# Shaping a nanobody against a histone methyltransferase

The surface that concerns us belongs to a histone-lysine N-methyltransferase, specific for H3 lysine-79, from a viral metagenome. It takes in a helix that mixes charged and hydrophobic side chains, a neighbouring strand, and the loops around them. Our binder was a nanobody of 113 residues. Every structure and every effect on binding that follows was computed rather than measured.

The target sequence: MSTRKVRISRKKTLKFNKLYNGLSGFGLGHSDGEHNITYGELKDESLPILYEVFSRYAPLSNIIGSYRNFYDLGSGVGKVVLGLTALNSSLKGIGIEVVSERVQQANTALQRVRDSSLKQRIEFLCLSFLDDSIHYGKACWLFISNLCFTEDVKQKLTEKLERELNAGAVIVCSKALNSDKFEQVNYITLPMSWSDESKVYVYKKI

The starting nanobody: QVQLQESGGGLVQPGGSLRLSCAASGTTDSFYAMGWYRQAPGKERELVASIYPRVGNKYAESVEGRFTISRDNVKNTLYLQMNSLKPEDTAMYYCRDYLSPSWGQGTQVTVSS

Backbone model:
């Protein structure tokens, strides 16, 4: 007897080349940007990996639906928010980005999504992730590309996440967090535009 | 630490079939998300197929319809069934565990008349 395989509908797979046609949110990307997602972005094949990592350490079945918020801190043109939120209909995806042109491109790409349910579950905020109007109390999954943060920004963000995250929330980030409120549960590699083995840390809020 | 051991490579004629195996030992996390990669001489390692528990299977365009990724959770073994093999499929094949930084040592597949 055949065993059943998990099948993914092609309608649930986003076509980033169509969503981002005519958009150039990252530098002109001549040598390393045009071939792949710009520097510091995940390759498309890394999105399922990131989804499985979050699911392993903060399974959505253990989280009340109104708390199933995914945050991307420094979300750029929104590919991670779009790609990850599309993989599970119970997720809400929130991208936070200070560069207004990047947020405009993220919103343009979002408007090109045909799935109205997916559009309704995604929001891009053009402000600092340290802004007092943002509260992470419903976050279960956070992705943070913190390679270029100053020490002051890193410290303030760590303190805000310590206060606001519920126990069990999972963070995937590019640099180690310095806090005894976060347990490092893994250290893995993700394919990035420049390397198949870029390192990321996986933390769980205590 | 996850340890990965590939097997099942060999020499095969064009149009033939092989089944690669990747036996995993170590933590239970090693069977959540895995993939097969290949590297031909002088080329970069490329993704061939991935299996994700929640997302499902993904394939490179060059192998879709010919290769099938699967796993046996009881035996802790990942498989790659390769049918209708072509000379351009010649490469060292590696398995990878995405939830750890583990690669196998590889198994050689050579498709030649």
């Amino acid at each position: 007897m055949s065993t059943r395989k998990v099948r993914i509908s092609r309608k649930k797979t986003l076509k980033f080349n169509k969503l981002y046609n005519g958009l150039s949110g990252f530098g002109l990307g001549h040598s390393d940007g045009e071939h792949n997602i710009t520097y510091g972005e995940l390759k498309d094949e890394s999105l399922p990996i990131l989804y499985e990592v979050f699911s392993r350490y903060a399974p959505l079945s253990n989280i009340i639906g109104s708390y199933r918020n995914f945050y991307d801190l420094g979300s750029g043109v929104g590919k991670v928010v779009l790609g990850l939120t599309a993989l599970n209909s119970s997720l809400k995806g929130i991208g936070i980005e200070v560069v207004s042109e990047r947020v405009q491109q993220a919103n343009t790409a979002l408007q090109r999504v045909r799935d109205s349910s997916l559009k309704q579950r995604i929001e891009f905020l053009c402000l600092s992730f340290l802004d007092d109007s943002i509260h992470y109390g419903k976050a279960c999954w956070l992705f943070i590309s913190n390679l270029c943060f100053t020490e002051d920004v890193k410290q303030k963000l760590t303190e805000k996440l310590e206060r606001e995250l519920n126990a069990g929330a999972v963070i995937v980030c590019s640099k180690a967090l310095n806090s005894d409120k976060f347990e490092q549960v893994n250290y893995i590699t993700l394919p990035m535009s420049w390397s198949d083995e870029s390192k990321v840390y996986v933390y769980k809020k205590i | 630490q996850v340890q990965l051991q590939e097997s099942g490579g060999g020499l095969v004629q064009p149009g033939g079939s092989l089944r690669l195996s990747c036996a995993a030992s170590g933590t239970t996390d090693s069977f959540y998300a895995m993939g097969w990669y290949r590297q031909a001489p002088g080329k970069e390692r490329e993704l061939v197929a991935s299996i994700y528990p929640r997302v499902g299977n993904k394939y490179a365009e060059s192998v879709e319809g010919r290769f099938t990724i699967s796993r046996d959770n009881v035996k802790n073994t990942l498989y790659l069934q390769m049918n209708s093999l072509k000379p351009e499929d010649t490469a060292m094949y590696y398995c990878r565990d995405y939830l750890s930084p583990s690669w196998g040592q590889g198994t050689q597949v050579t498709v030649s008349s």

Residues are numbered sequentially along each chain, not by an antibody scheme. At the start, the binder's CDR2 loop lay against the target helix from Pro48 to Ser55, while Asp29 in CDR1 formed a salt bridge with target Arg56. CDR3 reached both the helix and the strand. Each mutant was made from the best design so far and compared with it.

## L99S

In the presence of L99S, predicted binding was greatly diminished. Leu99, in the binder's CDR3, had rested against target Val53 and Arg56, with a backbone hydrogen bond to Asn186. With serine, the nanobody could not be placed reliably. We can infer that this small polar side chain left too little hydrocarbon to cover that part of the helix.

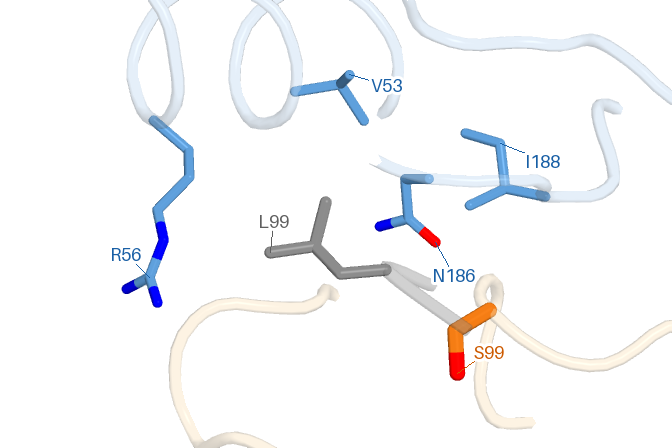
L99S beside target Val53, Arg56 and Asn186, with the old side chain in gray, the new one in orange and target residues in blue. These views use one predicted model apiece and draw its polar contacts as dashes; a bond that most other predictions lack is treated as absent in the text.

## Y52F and N57I

The double mutant Y52F and N57I showed a gain in predicted affinity and became the best design so far. In CDR2, Phe52 lacked the tyrosine hydroxyl but kept the ring against target Pro48, Ile49 and Glu52. Binder position 57 went from brushing target Lys5 as an asparagine to brushing Ile8 as an isoleucine. The pose shifted, and binder Tyr32 left target Arg56.

These contacts do not readily explain the gain, and this mutant alone cannot assign it to either substitution. Both were carried forward.

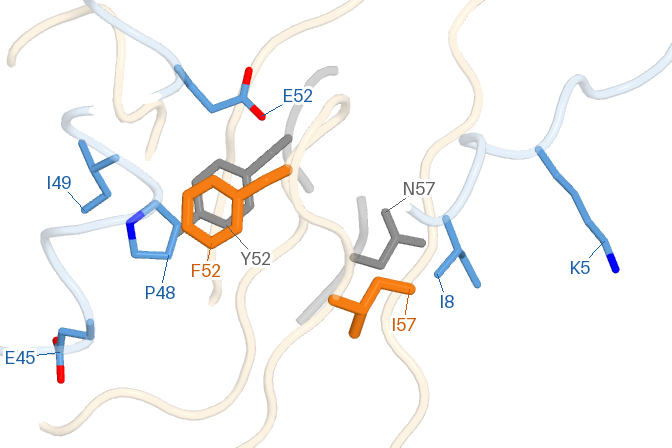
Y52F and N57I, with target Lys5, Ile8, Pro48, Ile49 and Glu52.

## F52V

When F52V was introduced, modelled binding was severely weakened. The binder's phenylalanine had spanned target Pro48, Ile49 and Glu52, and with valine no dependable pose emerged. Valine is also hydrophobic, but it is short and branched, so it probably could not replace the reach and flat face of a ring.

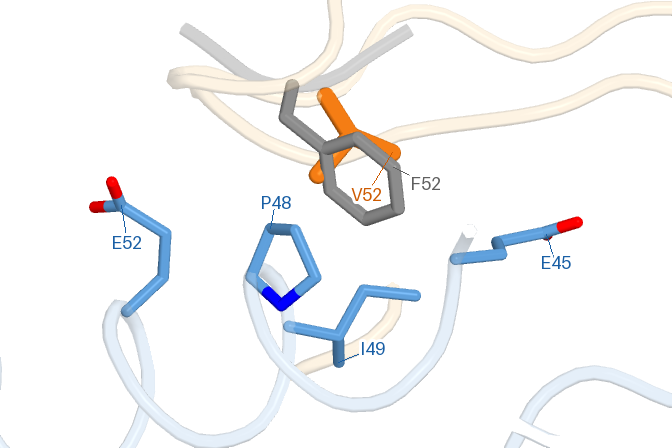
F52V facing target Glu45, Pro48, Ile49 and Glu52.

## S100W

Computationally, the binder carrying S100W bound less well than the best design so far. Ser100, in CDR3, had only grazed target Ile188 on the strand. Tryptophan offered far more surface, yet it found no lasting contact, and the nanobody moved. Its bulk may have disturbed the way the loop sat.

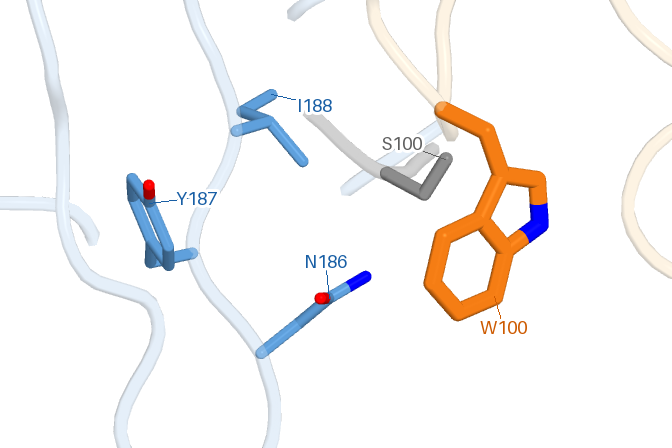
S100W near target Asn186, Tyr187 and Ile188.

## S100G

With S100G, predicted binding appeared unaffected. The pose adjusted, and the binder's glycine lightly touched target Tyr187 and Thr189 as well as Ile188. Since the side chain could be removed at no evident cost, its hydroxyl probably contributed little. The design kept Ser100.

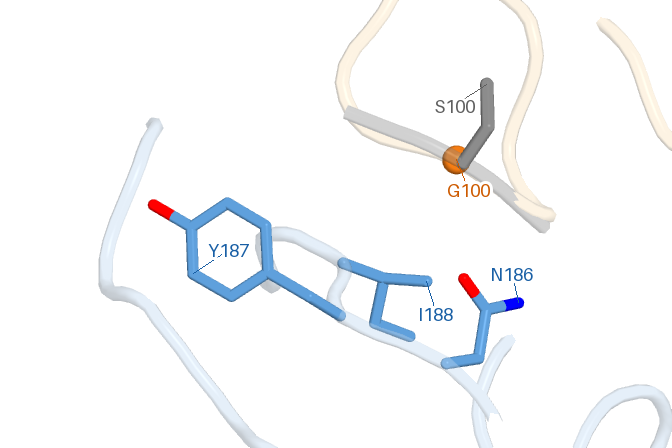
S100G alongside target Asn186, Tyr187 and Ile188.

## G56S

The G56S mutant showed essentially no change in computed affinity. Gly56, in CDR2, had skimmed target Ile8, and serine skimmed Ser9 too. Around it, the interface rearranged. Binder Pro53 met target Val6, and main-chain hydrogen bonds joined binder Pro53 to target Ser9 and binder Val55 to target Lys11.

In exchange, Pro53 and Val55 gave up contacts with target Glu52, and the binder's framework Arg45 lost its salt bridge to target Glu197. The gains and losses may have cancelled, and Gly56 stayed.

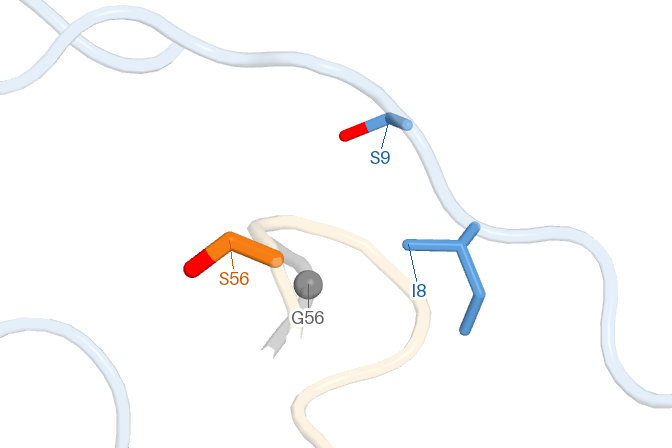
G56S next to target Ile8 and Ser9.

## F52S

Introducing F52S sharply weakened predicted binding. The binder's serine still touched target Glu52, even forming a hydrogen bond with it, but no longer covered Pro48 and Ile49. As the pose changed, CDR3 lost a hydrogen bond from Arg96 to target Thr189 and the contact of Pro101 with target Tyr187. A new polar bond was apparently poor payment for the hydrophobic surface that the ring had buried.

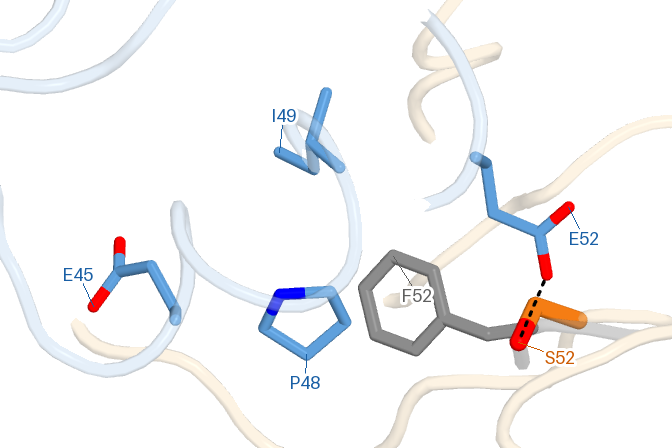
F52S with target Glu45, Pro48, Ile49 and Glu52.

## L99D

In the calculations, the binder carrying L99D compared unfavorably with the best design so far. Aspartate kept the contact with target Arg56 and the backbone bond to Asn186, and added a salt bridge to Arg56 and hydrogen bonds to target Tyr57 and Asn186. Binder Tyr32 also returned to Arg56 in the shifted pose.

What disappeared was the packing against target Val53. Together with the serine result, this suggests that the site valued leucine's hydrophobic bulk. A carboxylate is costly to pull out of water, and its new partners may have repaid only part of that cost.

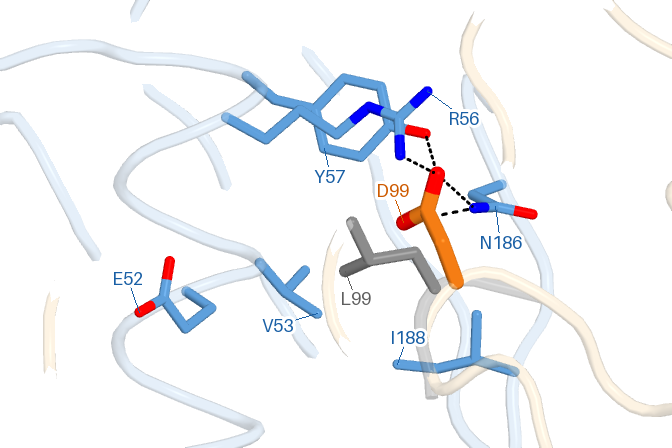
L99D among target Val53, Arg56, Tyr57 and Asn186.

## F52K

In the presence of F52K, modelled binding fell steeply. We might have expected a lysine on the binder to pair with target Glu45 or Glu52, but no trustworthy pose was found. As with valine and serine, the likely problem was the loss of the ring over target Pro48 and Ile49, which a flexible, charged chain would imitate poorly.

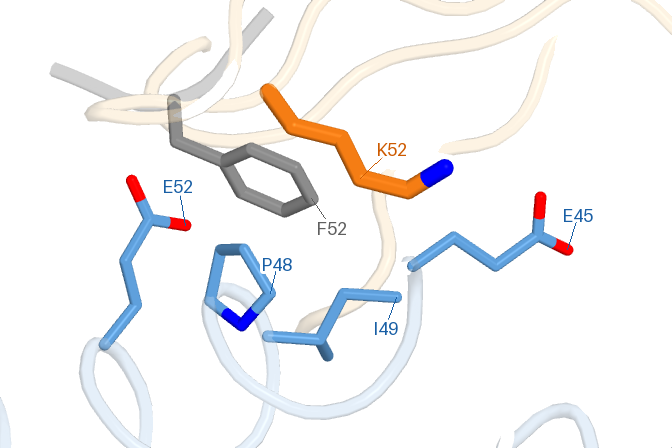
F52K opposite target Glu45, Pro48, Ile49 and Glu52.

## Y98W

The Y98W mutant showed a loss in predicted affinity. Tyr98, in CDR3, had leaned on target Ile49, and tryptophan did the same, although the nanobody shifted. The contacts leave the loss unexplained. Perhaps the larger ring fitted only at some expense to the rest of the interface.

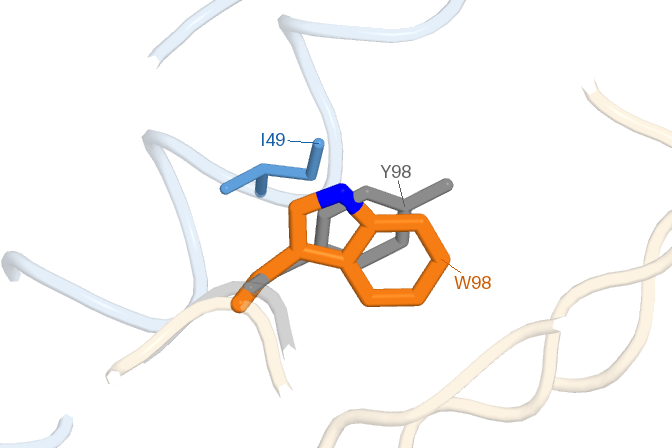
Y98W against target Ile49.

## D29Q and V55W

When D29Q and V55W were introduced together, computed binding was greatly weakened. Binder Asp29 had paired with target Arg56, while binder Val55 had nestled against target Pro48 and Tyr51, with a backbone hydrogen bond to Glu52. The mutant had no reliable placement. Glutamine removed a complementary charge and tryptophan may have crowded the helix, so either or both could have been responsible.

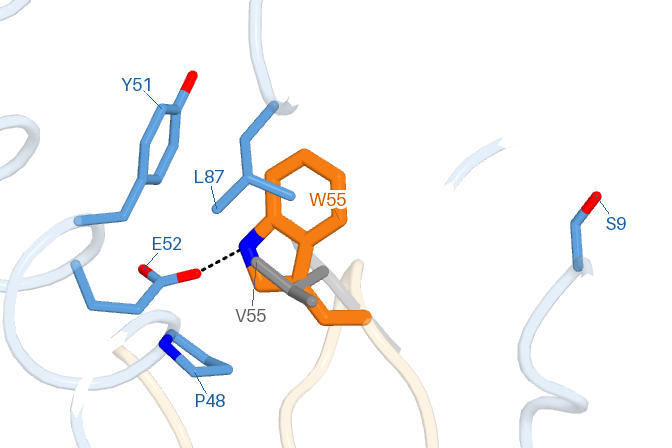
V55W with target Ser9, Pro48, Tyr51, Glu52 and Leu87.

## P101Y

Computationally, the binder carrying P101Y bound more weakly than the best design so far. Pro101, in CDR3, had sat against target Tyr187, whereas tyrosine settled on Thr189. With that movement went the salt bridge from binder Arg45 to target Glu197 and a hydrogen bond from binder Arg96 to Thr189. Proline both stiffens a loop and lies well on aromatic rings, and either property could have mattered.

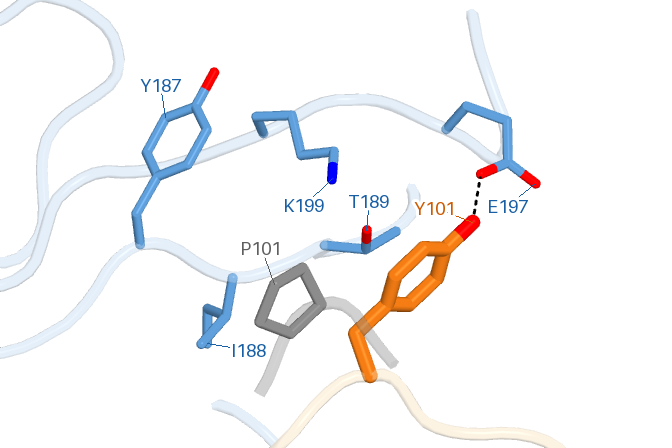
P101Y near target Tyr187, Thr189 and Glu197.

## P53V

With P53V present, predicted binding appeared about the same. Pro53, in CDR2, had pressed on target Glu52. Valine instead made backbone hydrogen bonds to Glu52 and Ser9. The repositioned loop also brought binder Ile51 against target Ile8 and linked the main chains of binder Val55 and Gly56 to target Lys11 and Ser9, respectively.

As with G56S, closer engagement of the target's N-terminal segment brought no net benefit. Pro53 was retained.

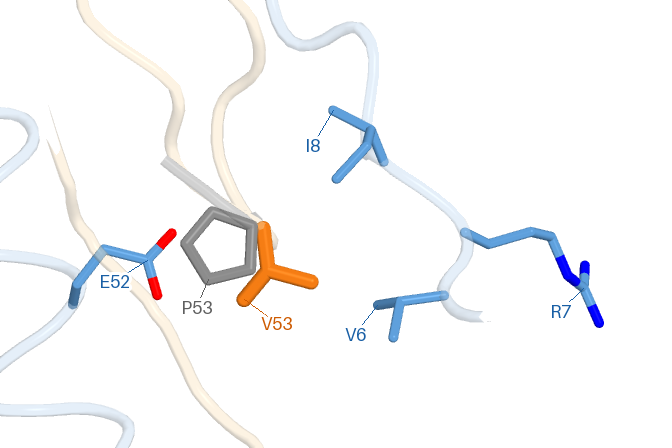
P53V beside target Val6, Arg7, Ile8 and Glu52.

## P53Y and Y98R

The mutant combining P53Y and Y98R lost computed affinity. Binder Tyr53 made a backbone hydrogen bond to target Glu52 in place of proline's packing. Binder Arg98 stayed on target Ile49 and bonded to the backbone of Thr189.

Elsewhere, in a shifted pose, binder Tyr32 regained target Arg56, and binder Arg96 replaced Arg45 as the partner of target Glu197. CDR2 lost the salt bridge from Arg54 to target Glu52 and the contact of Val55 with target Tyr51. A looser hold on the helix could explain the result, but we cannot separate the two substitutions.

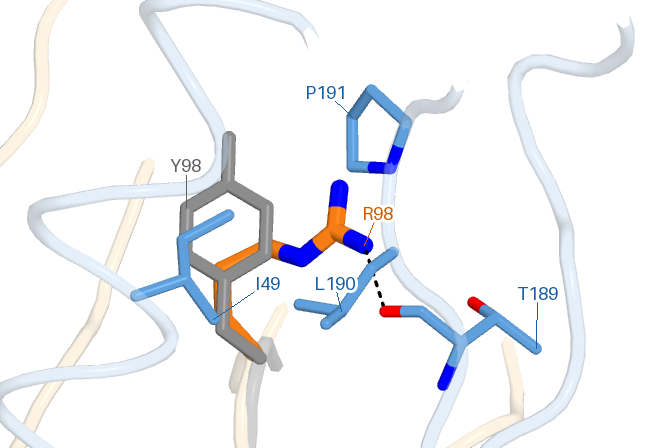
Y98R with target Ile49, Thr189, Leu190 and Pro191.

## V55N

Putting V55N into the best design so far weakened predicted binding. The binder's valine had fitted against target Pro48 and Tyr51, with its backbone bonded to Glu52. Asparagine made only glancing contact with Tyr51, Glu52 and Leu87. As the nanobody moved, its Arg54 left target Ser55 and its Pro101 left target Tyr187. This largely nonpolar patch seemed to suit a compact hydrocarbon better than an amide.

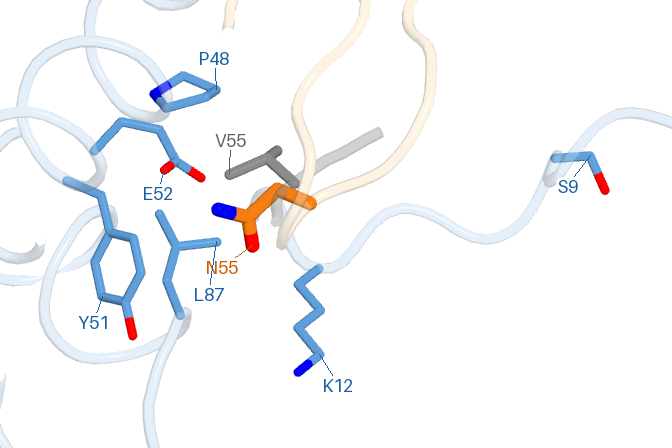
V55N among target Pro48, Tyr51, Glu52 and Leu87.

## F31I

In the calculations, the binder carrying F31I bound comparably to the best design so far. The pose moved, but neither phenylalanine nor isoleucine at this CDR1 position touched the target consistently, which probably explains the indifference. The substitution was not kept.

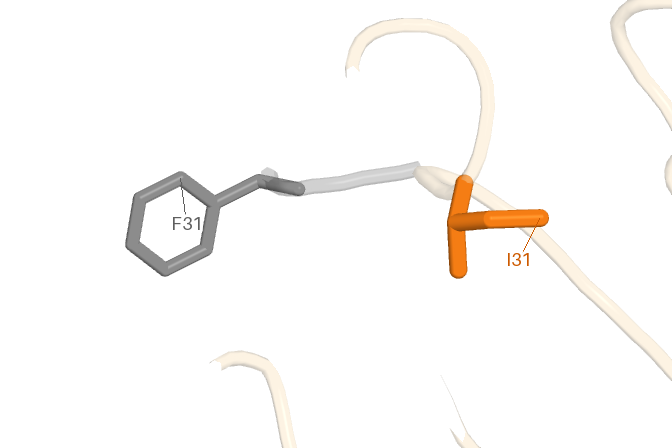
F31I, with the old binder laid onto the new pose and no target residue near enough to draw.

## K58L

In the presence of K58L, predicted binding was enhanced, and this mutant became the best design so far. Lys58, in CDR2, had lain against target Pro48. After a shift in pose, leucine made only light contact with target Ser9, Arg10 and Pro48.

Those contacts alone do not account for the gain. One possibility is that removing a positive charge eased the approach to the target's N-terminal segment, which is rich in lysine and arginine.

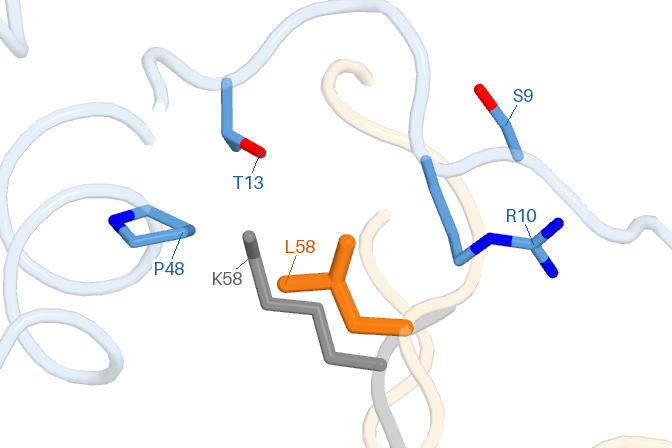
K58L near target Ser9, Arg10, Thr13 and Pro48.

## F52Y

The F52Y mutant gained predicted affinity and was carried forward. The binder's ring remained over target Pro48, Ile49 and Glu52, and tyrosine added a hydrogen bond to the backbone of Glu45. Meanwhile, binder Arg96 lost its bond to the backbone of target Thr189 and came to rest on Pro191.

The hydroxyl plausibly helped because, unlike serine's, it came with the packing intact. This return to the starting residue hints that N57I drove the earlier gain, although the pose and position 58 had changed in between.

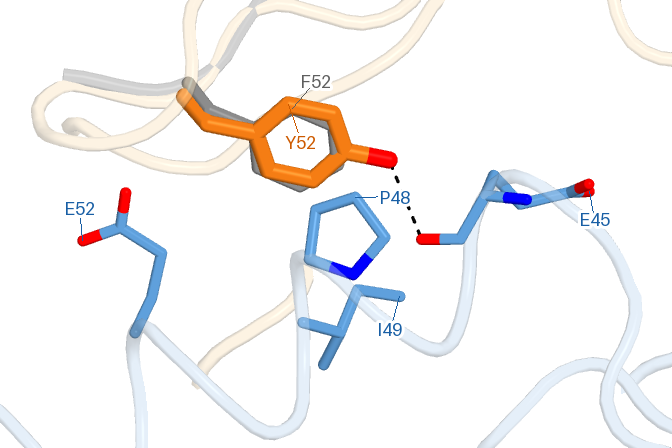
F52Y against target Glu45, Pro48, Ile49 and Glu52.

## The design with N57I and K58L

That last mutant was the best overall. It differed from the start only by N57I and K58L, yet was predicted to bind far better, with a confidently modelled interface.

Its sequence: QVQLQESGGGLVQPGGSLRLSCAASGTTDSFYAMGWYRQAPGKERELVASIYPRVGILYAESVEGRFTISRDNVKNTLYLQMNSLKPEDTAMYYCRDYLSPSWGQGTQVTVSS

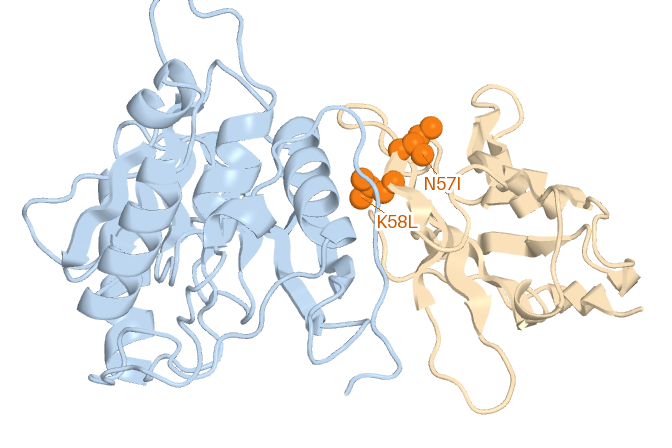
The whole final complex, with the target in pale blue, the binder in pale orange and the side chains changed by N57I and K58L as orange spheres.

So what did this target want? On the helix, the predictions favored hydrophobic side chains of suitable size. The clearest preference was for an aromatic ring at binder position 52, best as tyrosine in the final setting, over target Pro48 and Ile49. They also favored the binder's compact Val55 against target Pro48 and Tyr51, its Tyr98 on Ile49, and its Leu99 on Val53. At the strand they preferred binder Pro101 against target Tyr187, and near the N-terminal segment, the uncharged, hydrophobic pair of binder Ile57 and Leu58.

Polar contacts surrounded this core in the final model, although none of the following residues was changed on its own. Binder Asp29, Arg54 and Arg45 formed salt bridges with target Arg56, Glu52 and Glu197, respectively, while binder Tyr37 hydrogen-bonded to target Glu45 and binder Arg96 to Thr189.

Binder positions 31, 53, 56 and 100 each tolerated a modest substitution without benefit. The predictions argued against tryptophan at 98 or 100, tyrosine at 101, and polar replacements at 55 or 99. Above all, they favored keeping the ring at 52 and the leucine at 99, even when a replacement offered a new hydrogen bond or salt bridge.